# Fitting a Two-Helix Face to a Mixed Aromatic and Cationic Surface

The target is glutathione peroxidase from leotiomyceta, a fungal member of a family of enzymes that reduce peroxides. The site considered here is made mostly of loops, and it poses a mixed chemical problem. Exposed aromatic and aliphatic side chains call for nonpolar partners, yet positively charged side chains sit among them and must be accommodated too. The binder is an 80-residue helical miniprotein. All structures and outcomes below are computed by a structure prediction model; nothing has been measured, and no binding data exist.

Target sequence: MASATSFYDFKPLDKRGQPFPLDSLKGKVVLVVNTASKCGFTPQFAGLESLYKDTRAAYGDDFVILGFPCNQFGNQDPGSNDTIQEFCQLNYGVSFPVLGKIDVNGEEAAPVFEWLKKEMPGLMGLKRVKWNFEKFLVGRDGTVKGRWASTTKPESLKEVVEKELTGGKA

Starting binder sequence: MSPEKRRKYREMLERFGAEYVEEYARMTPEQRRLAAEYLNAIYFQAAFGVGDSEEYQRDYQAALELTAEFFERKARELAQ

A model of the two together, with the target as the first chain:
């Protein structure tokens, strides 16, 4: 359905299959990442956690990272939601929300990811999510402010995240 | 690059790279070079991780050649 007009219209499922209404995040800066537990980029969980902790130390609960496990890229996240959550916590100390496993491309893609891709097409018009650990930044007003490929280290996003948190007022 | 790594990487290109062939075919030669470098960085690191050894760098360069060959071949096939 192409009628969604806002990030806050979506209610993706959490790890227990219950709705996680995104309108609970109104006014916050949100980094959305599709993740995997068996990928060459999986060590980025450590950088995501560092970014999360450091930013929340300065800005409180105004910054959120949402991890969405995805198995579409080489079957790199095949486990149950409980297994995925345990992996993230035990191996990388992840403290940000990791939600229910989804598809990000194709007919069964989660509606929030269809919206993200439409709002921020990739490099050279390559709209589809290309691999695990793509990042979308949603500003306080619910609009997509940036999109970065799997190869972008989470730590490098600190300045752009802080810019959105402060409205440019460093 | 070992025959096994080469086979794995070619399979990855066929499964995931094929989706971008139409866009690639419409690109200028400079855009094509950049797209191949961009997709190679993603796919190689997804499959084999990040490293800095001489063997890693040789494999990365070999993979880039495979990536460029794949997309150029597919673009020629579309032009038929």
């Amino acid at each position: 359905m192409a009628s969604a007009t806002s990030f806050y219209d979506f209610k993706p499922l959490d790890k227990r299959g219950q709705p996680f209404p995104l309108d609970s995040l109104k006014g916050k800066v949100v980094l959305v990442v599709n993740t995997a537990s068996k990928c060459g980029f999986t060590p980025q969980f450590a950088g995501l956690e560092s970014l999360y902790k450091d930013t929340r130390a300065a800005y409180g609960d105004d910054f959120v990272i949402l991890g969405f496990p995805c198995n579409q890229f080489g079957n790199q996240d095949p486990g149950s939601n409980d297994t995925i959550q345990e992996f993230c916590q035990l191996n990388y100390g992840v403290s940000f929300p990791v939600l229910g496993k989804i598809d990000v491309n194709g007919e069964e893609a989660a509606p929030v990811f269809e919206w993200l891709k439409k709002e921020m097409p990739g490099l050279m018009g390559l709209k589809r999510v290309k691999w695990n650990f793509e990042k979308f930044l949603v500003g306080r007003d619910g609009t997509v402010k940036g999109r970065w490929a799997s190869t972008t280290k989470p730590e490098s996003l600190k300045e752009v995240v802080e810019k959105e948190l402060t409205g440019g007022k460093a | 690059m070992s025959p096994e790594k080469r086979r794995k990487y070619r399979e990855m290109l066929e499964r995931f790279g094929a989706e971008y062939v139409e866009e690639y075919a419409r690109m200028t030669p400079e855009q094509r070079r950049l797209a191949a470098e961009y997709l190679n960085a993603i796919y190689f690191q997804a499959a084999f991780g990040v490293g800095d050894s001489e063997e890693y760098q040789r494999d990365y360069q070999a993979a880039l050649e495979l990536t460029a060959e794949f997309f150029e071949r597919k673009a020629r096939e579309l032009a038929q």

On the target, Trp131, Phe73 and Phe41 supply aromatic surface, Met124, Leu123 and Leu126 supply aliphatic surface, and Arg128 and Lys130 carry positive charge. The binder meets them with helix 1 and helix 2. Met12 and Phe16 lie against Trp131, Glu19 pairs with Arg128, and Ala35 touches Met124. Farther along helix 2, Ile42 and Tyr43 cover Trp131, while Ala46 sits close enough for its backbone to hydrogen-bond with that of Gly40.

## 1. p.Met12Ile

The first design changes one helix 1 residue of the starting binder. The mutation is computed to be favorable, and it is carried forward. Met12 packs on the target's Trp131, and Ile12 does the same. Both side chains are nonpolar and suit an aromatic partner, but the listed contacts do not explain why isoleucine is preferred.

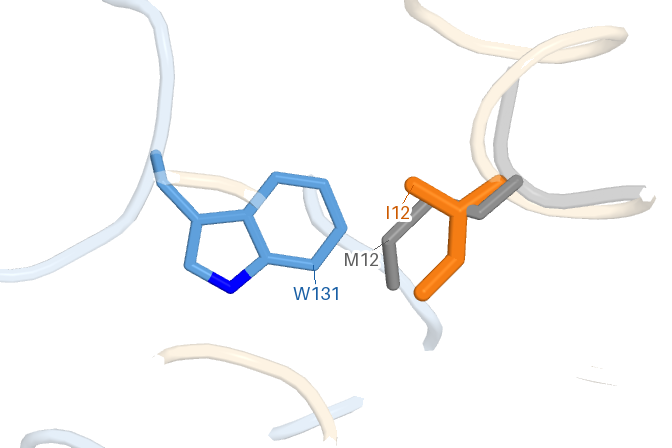
Close-up of p.Met12Ile, with the old side chain in gray, the new one in orange and the target's Trp131 in blue. In every panel, a dashed line is a polar contact in that particular model; the text counts only contacts that most of the models share.

## 2. p.Glu19Asp

This design shortens an acidic side chain in helix 1. It is predicted to be deleterious, so the running best stands. Glu19 forms a salt bridge with the target's Arg128. Asp19 still packs on Arg128, and its backbone hydrogen-bonds to that residue, but the salt bridge is gone. Aspartate's shorter reach is a likely reason.

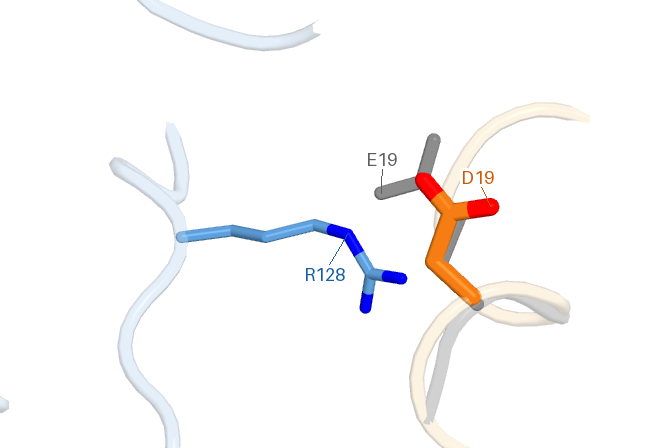
Close-up of p.Glu19Asp beside the target's Arg128.

## 3. p.Glu19Gly/p.Ala46Ile

Here one mutation falls in helix 1 and the other in helix 2. Together they are expected to reduce affinity greatly, and the pair is dropped. In the running best, Glu19 pairs with Arg128, while Ala46 packs on Phe41 and Trp131 and shares a backbone hydrogen bond with Gly40. The model cannot place the variant reliably, so its new contacts are unknown. Glycine has no side chain with which to replace the salt bridge, which may contribute, but the two effects cannot be separated.

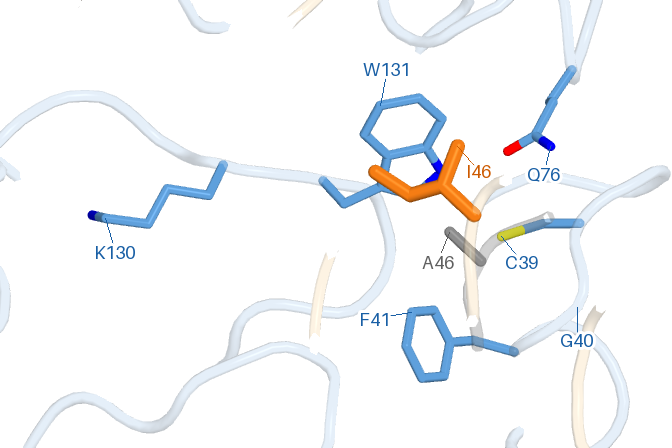
Close-up of p.Ala46Ile, laid onto the earlier design's pose, with the target's Cys39, Gly40, Phe41, Gln76, Lys130 and Trp131.

## 4. p.Glu23Tyr/p.Gln31Asp

This design alters the later part of helix 1 and the early part of helix 2. The combination is strongly disfavored by the calculation and is not kept. Glu23 packs on the target's Leu126, whereas Gln31 makes only marginal contact with Met124. No dependable placement of the variant emerges, so the contacts leave the result unexplained.

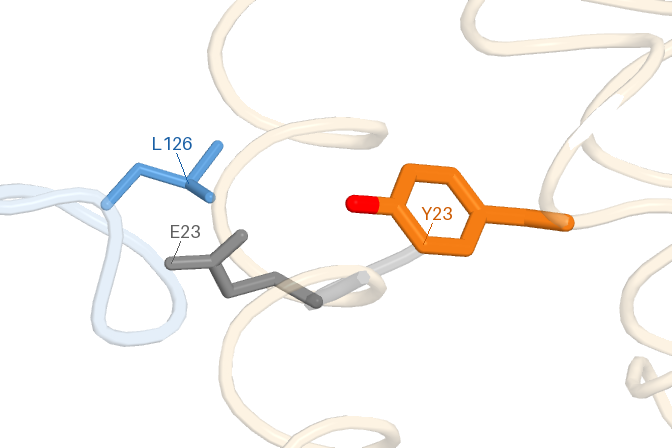
Close-up of p.Glu23Tyr, laid onto the earlier design's pose, near the target's Leu126.

## 5. p.Arg15Gln/p.Phe16Ser/p.Ala35Val

Three mutations are made at once, two in helix 1 and one in helix 2. The set is predicted to be beneficial and becomes the running best. Residue 15 has no lasting target contact before or after. Phe16 packs on Phe73, Gly74 and Trp131, while the smaller Ser16 keeps only Trp131. Val35 stays on Met124, as Ala35 did. Valine's larger nonpolar side chain may suit that methionine better, though no single mutation can be given the credit.

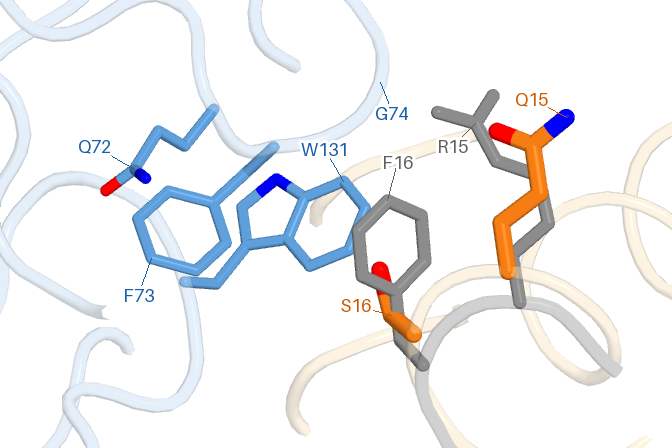
Close-up of p.Phe16Ser and p.Arg15Gln near the target's Gln72, Phe73, Gly74 and Trp131.

## 6. p.Ser16Glu/p.Tyr20Leu

Both mutations lie in helix 1. The pair is expected to enhance affinity, and it is carried forward. Ser16 touches only Trp131; Glu16 packs on Phe73 and Trp131 and forms a salt bridge with Arg128. Leu20 keeps Tyr20's contact with Arg128 but loses the one with Lys130. Elsewhere, Glu19 loses a backbone hydrogen bond to Arg128, Glu23 loses a salt bridge with the same residue, and Ile42 leaves Lys130. The new opposite-charge pairing at position 16 plausibly helps, but the pair is not separated.

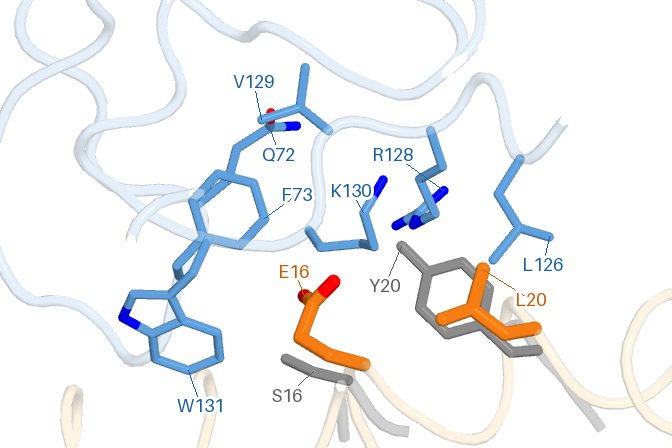
Close-up of p.Ser16Glu and p.Tyr20Leu among the target's Gln72, Phe73, Leu126, Arg128, Val129, Lys130 and Trp131.

## 7. p.Ile12Met/p.Leu20Asp/p.Tyr38His

This design changes two helix 1 residues and one in helix 2. It is computed to be highly unfavorable, and the running best is unchanged. Met12 still packs on Trp131. Asp20 gains salt bridges with Arg128 and Lys130, but Glu16 loses its own with Arg128 and instead hydrogen-bonds to the backbone of Gly74. His38 retains Leu123 while giving up Tyr38's contacts with Lys130 and Ala149. Val35 adds Leu126, and Ile42 adds Lys130. One possible reading is that Asp20 competes with Glu16 for the same arginine.

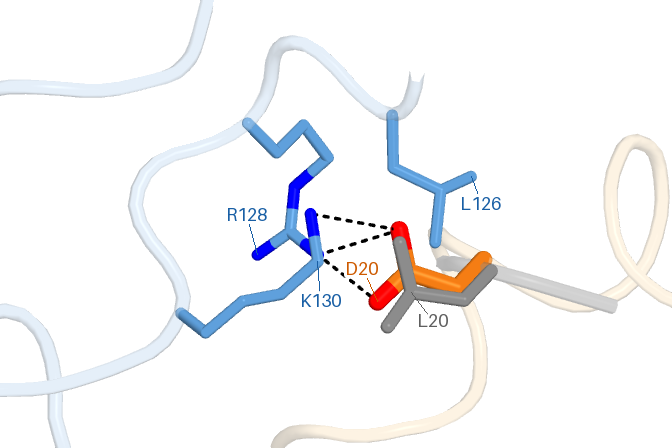
Close-up of p.Leu20Asp with the target's Leu126, Arg128 and Lys130.

## 8. p.Ile42Phe/p.Tyr43Lys

Two neighboring residues of helix 2 are replaced. Their combination is predicted to be severely deleterious and is set aside. Ile42 and Tyr43 both pack on the target's Trp131 in the running best, and the variant has no trustworthy pose to compare. Lysine brings a positive charge to a region that already contains Lys130, which may be part of the problem.

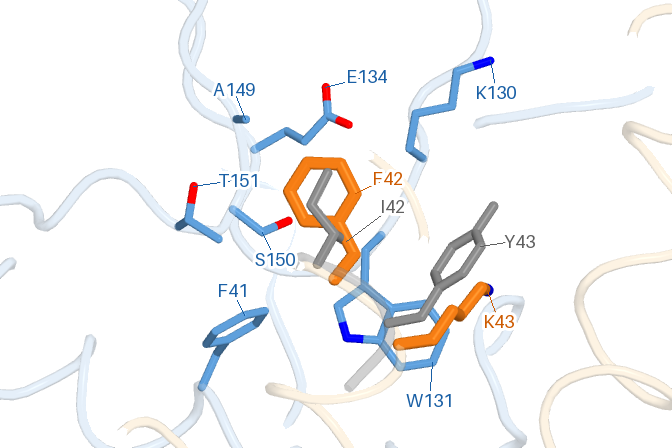
Close-up of p.Ile42Phe and p.Tyr43Lys around the target's Phe41, Lys130, Trp131, Glu134, Ala149, Ser150 and Thr151.

## 9. p.Glu16Tyr/p.Ala41Gln

One mutation is in helix 1, the other in helix 2. The calculation heavily disfavors the two together, so neither is kept. Tyr16 still packs on Phe73 and Trp131 and hydrogen-bonds to the backbone of Gly74, but it cannot replace the charge pairing of Glu16 with Arg128. Gln41 packs on Thr151, where Ala41 had little contact. Ala46 loses its backbone hydrogen bonds to Gly40 and Gln76. Ile42 trades Trp131 for Lys130 and Ala149, and Val35 gains Leu126. The lost charge pair is a plausible cost, though not an isolated one.

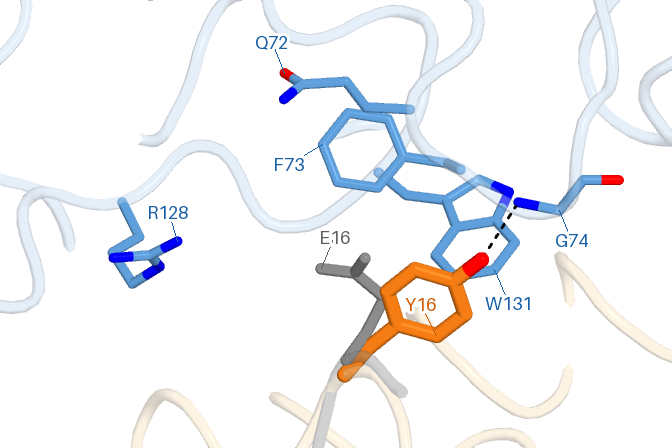
Close-up of p.Glu16Tyr with the target's Gln72, Phe73, Gly74, Arg128 and Trp131.

## 10. p.Gln31Pro/p.Ile42Lys

Both mutations lie in helix 2. Affinity is expected to be sharply reduced, and the running best remains in place. Gln31 packs on Met124 and Ile42 on Trp131; the model offers no reliable view of what follows them. Exchanging a nonpolar side chain for a positive one near Lys130 is probably unhelpful, but the proline may matter as well.

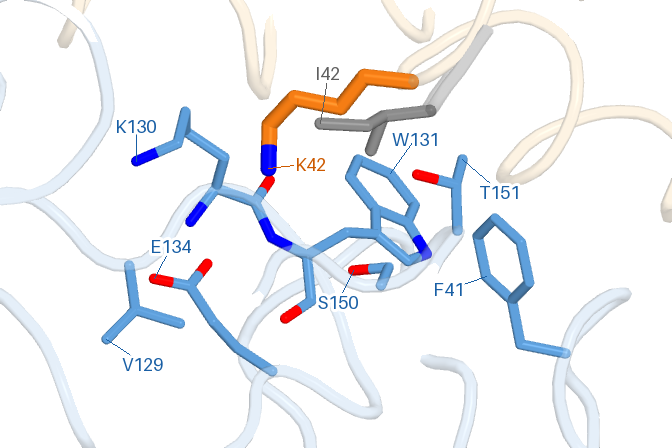
Close-up of p.Ile42Lys, laid onto the earlier design's pose, with the target's Phe41, Val129, Lys130, Trp131, Glu134, Ser150 and Thr151.

## 11. p.Glu19Tyr/p.Tyr38His

This design places a tyrosine in helix 1 and a histidine in helix 2. The pair is favored by the calculation and becomes the running best. Glu19 both packs on Arg128 and forms a salt bridge with it; Tyr19 only packs there. His38 keeps Leu123 but loses Lys130 and Ala149, while Ile42 regains Lys130. Aromatic rings can interact well with cationic side chains, so Tyr19 may compensate for the lost salt bridge. The contribution of His38 remains unresolved.

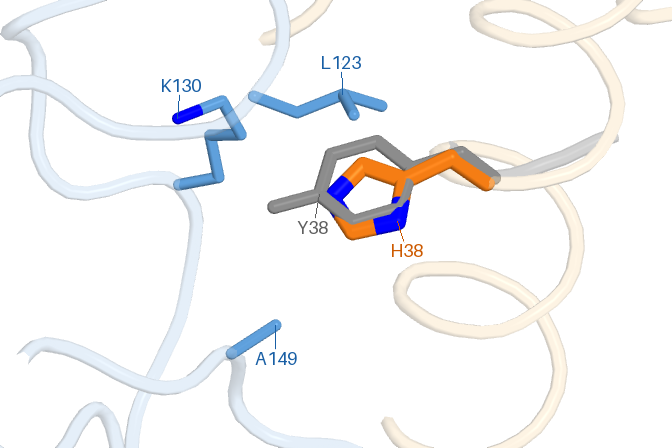
Close-up of p.Tyr38His near the target's Leu123, Lys130 and Ala149.

## 12. p.Glu23Leu/p.Gln31Leu/p.Ala46Tyr

Three positions change, one in helix 1 and two in helix 2. The set is computed to be very unfavorable and is discarded. Glu23 packs on Leu126 and Gln31 on Met124. Ala46 touches Phe41 and Trp131, and its backbone hydrogen-bonds to Gly40 and Gln76. The variant's pose is too uncertain to show which contacts survive. Tyrosine is much larger than alanine and may crowd this close approach.

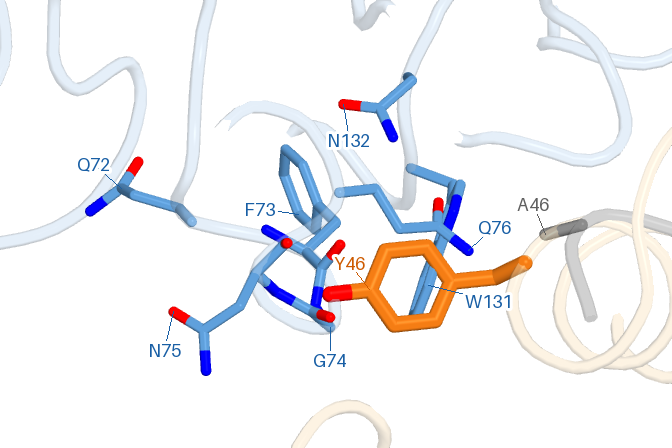
Close-up of p.Ala46Tyr, laid onto the earlier design's pose, among the target's Gln72, Phe73, Gly74, Asn75, Gln76, Trp131 and Asn132.

## 13. p.Gln31Phe

A single residue near the start of helix 2 is replaced. The mutation is predicted to be strongly deleterious, and glutamine stays. Gln31 packs on the target's Met124, but the model gives no firm position for Phe31. Because nothing else changes, the penalty belongs to this substitution. Phenylalanine's greater bulk may be responsible, though the contacts cannot confirm it.

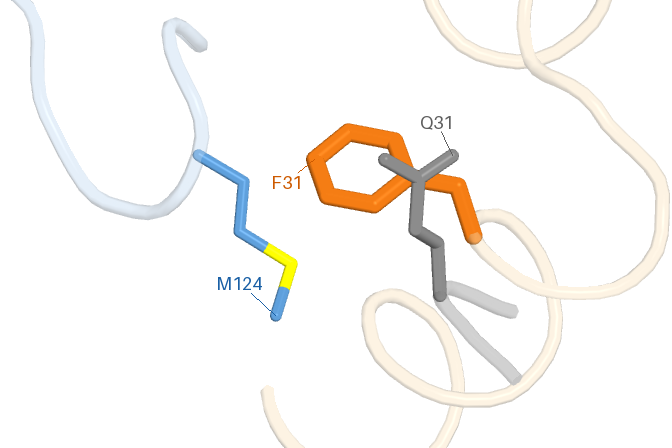
Close-up of p.Gln31Phe beside the target's Met124.

## 14. p.Ile12Ala/p.Leu34Ala

This design trims one nonpolar side chain on each helix. Together the mutations are expected to reduce affinity, and they are not adopted. Ala12 still packs on Trp131, but Ala34 loses nearly all of Leu34's contact with Met124. Less nonpolar surface is a reasonable explanation, with the two positions' shares unknown.

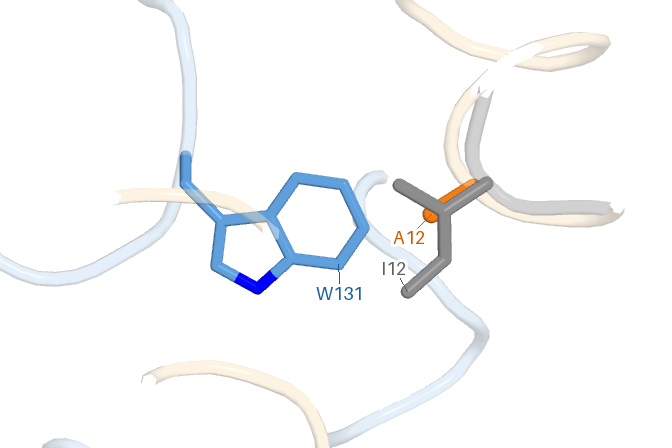
Close-up of p.Ile12Ala against the target's Trp131.

## 15. p.Ile12Phe/p.Glu16Tyr/p.Arg73Glu

Two mutations fall in helix 1 and one in helix 3. The trio is strongly disfavored by the calculation, leaving the running best as it was. Ile12 packs on Trp131; Glu16 packs on Phe73 and Trp131 and pairs with Arg128; Arg73 has no stable target contact. The variant's own contacts cannot be read with confidence. Loss of the negative charge at position 16 may again contribute.

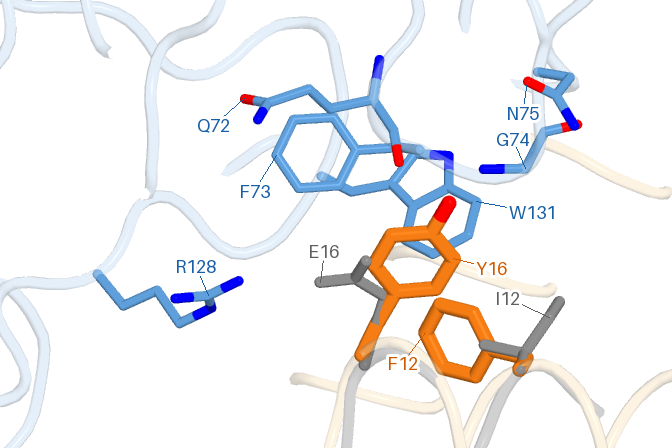
Close-up of p.Ile12Phe and p.Glu16Tyr, laid onto the earlier design's pose, with the target's Gln72, Phe73, Gly74, Asn75, Arg128 and Trp131.

## 16. p.Tyr19Asp/p.Val35Ala

One residue on each helix becomes smaller. The pair is predicted to be markedly deleterious and is rejected. Asp19 packs on Arg128 and even gains a salt bridge with it, and Ala35 still touches Met124, but Glu16 loses Phe73. Reduced side-chain size at both positions may outweigh the added charge pairing.

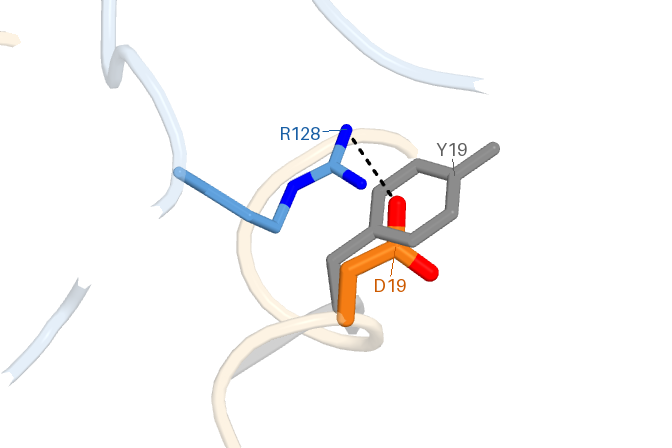
Close-up of p.Tyr19Asp with the target's Arg128.

## 17. p.Tyr19His/p.Ala46Leu

This design returns to one position on each helix. Its mutations are jointly computed to be highly unfavorable, so the running best is retained. Tyr19 packs on Arg128, while Ala46 contacts Phe41 and Trp131 and makes backbone hydrogen bonds to Gly40 and Gln76. How the variant sits is unclear. Leucine's extra bulk at position 46 is a possible cause, but histidine's effect is not separated from it.

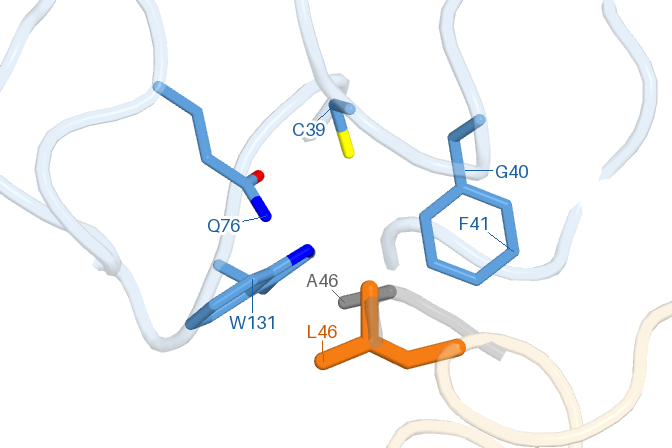
Close-up of p.Ala46Leu near the target's Cys39, Gly40, Phe41, Gln76 and Trp131.

## 18. p.Glu23Gln/p.Ala46Val

The mutations again span both helices. They are expected to reduce affinity substantially, and neither is kept. Gln23 still packs on Leu126 and gains a hydrogen bond to the backbone of Gly125. Val46 keeps Phe41 and Trp131 but loses the backbone hydrogen bonds to Gly40 and Gln76. Ile12 and Ile42 both leave Trp131, although Ile42 gains Ala149, Val35 gains Leu126, and Tyr43 hydrogen-bonds to the backbone of Lys130. Even valine's modest added size may disturb the close contact at position 46.

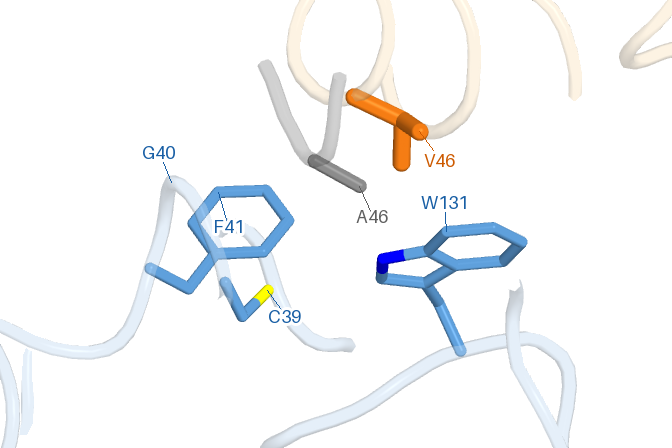
Close-up of p.Ala46Val with the target's Cys39, Gly40, Phe41 and Trp131.

## The resulting binder

The best design overall is the one reached with p.Glu19Tyr/p.Tyr38His. Relative to the starting binder it carries p.Met12Ile, p.Arg15Gln, p.Phe16Glu, p.Glu19Tyr, p.Tyr20Leu, p.Ala35Val and p.Tyr38His. Its predicted gain over the start is large, and the model places its interface with confidence.

Final binder sequence: MSPEKRRKYREILEQEGAYLVEEYARMTPEQRRLVAEHLNAIYFQAAFGVGDSEEYQRDYQAALELTAEFFERKARELAQ

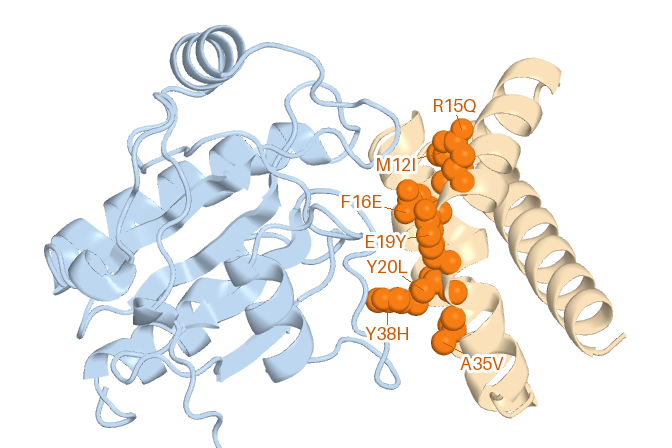
The whole final complex, with the target in pale blue, the binder in pale orange and the side chains that differ from the start as orange spheres.

## What this target wants from a binder

The predictions favor a nonpolar helix 1 residue against Trp131: isoleucine surpasses methionine at position 12 when tested alone. Nearby, they favor glutamate at position 16, which reaches Phe73, Trp131 and Arg128; tyrosine there appears only in losing combinations. Arg128 also accepts packing from Tyr19 and Leu20. At position 19 a salt bridge is not sufficient, since aspartate fails alone from glutamate and again, alongside p.Val35Ala, from tyrosine.

On helix 2, Leu34 and Val35 offer nonpolar surface to Met124, and Gln31 is best left alone: phenylalanine is heavily penalized by itself, and aspartate, proline and leucine fail in company. Ile42 and Tyr43 cover Trp131, where designs introducing lysine do badly. Position 46 calls for a small residue. Isoleucine, tyrosine, leucine and valine all accompany large predicted losses, always with other mutations, so the case for alanine is consistent but not isolated. Position 38 stays open, because histidine appears in both a losing and a winning combination.

The broad lesson is to match nonpolar surface to Trp131 and Met124, place negative charge where it can meet Arg128 without giving up packing, and avoid both added positive charge near Lys130 and added bulk beside Gly40.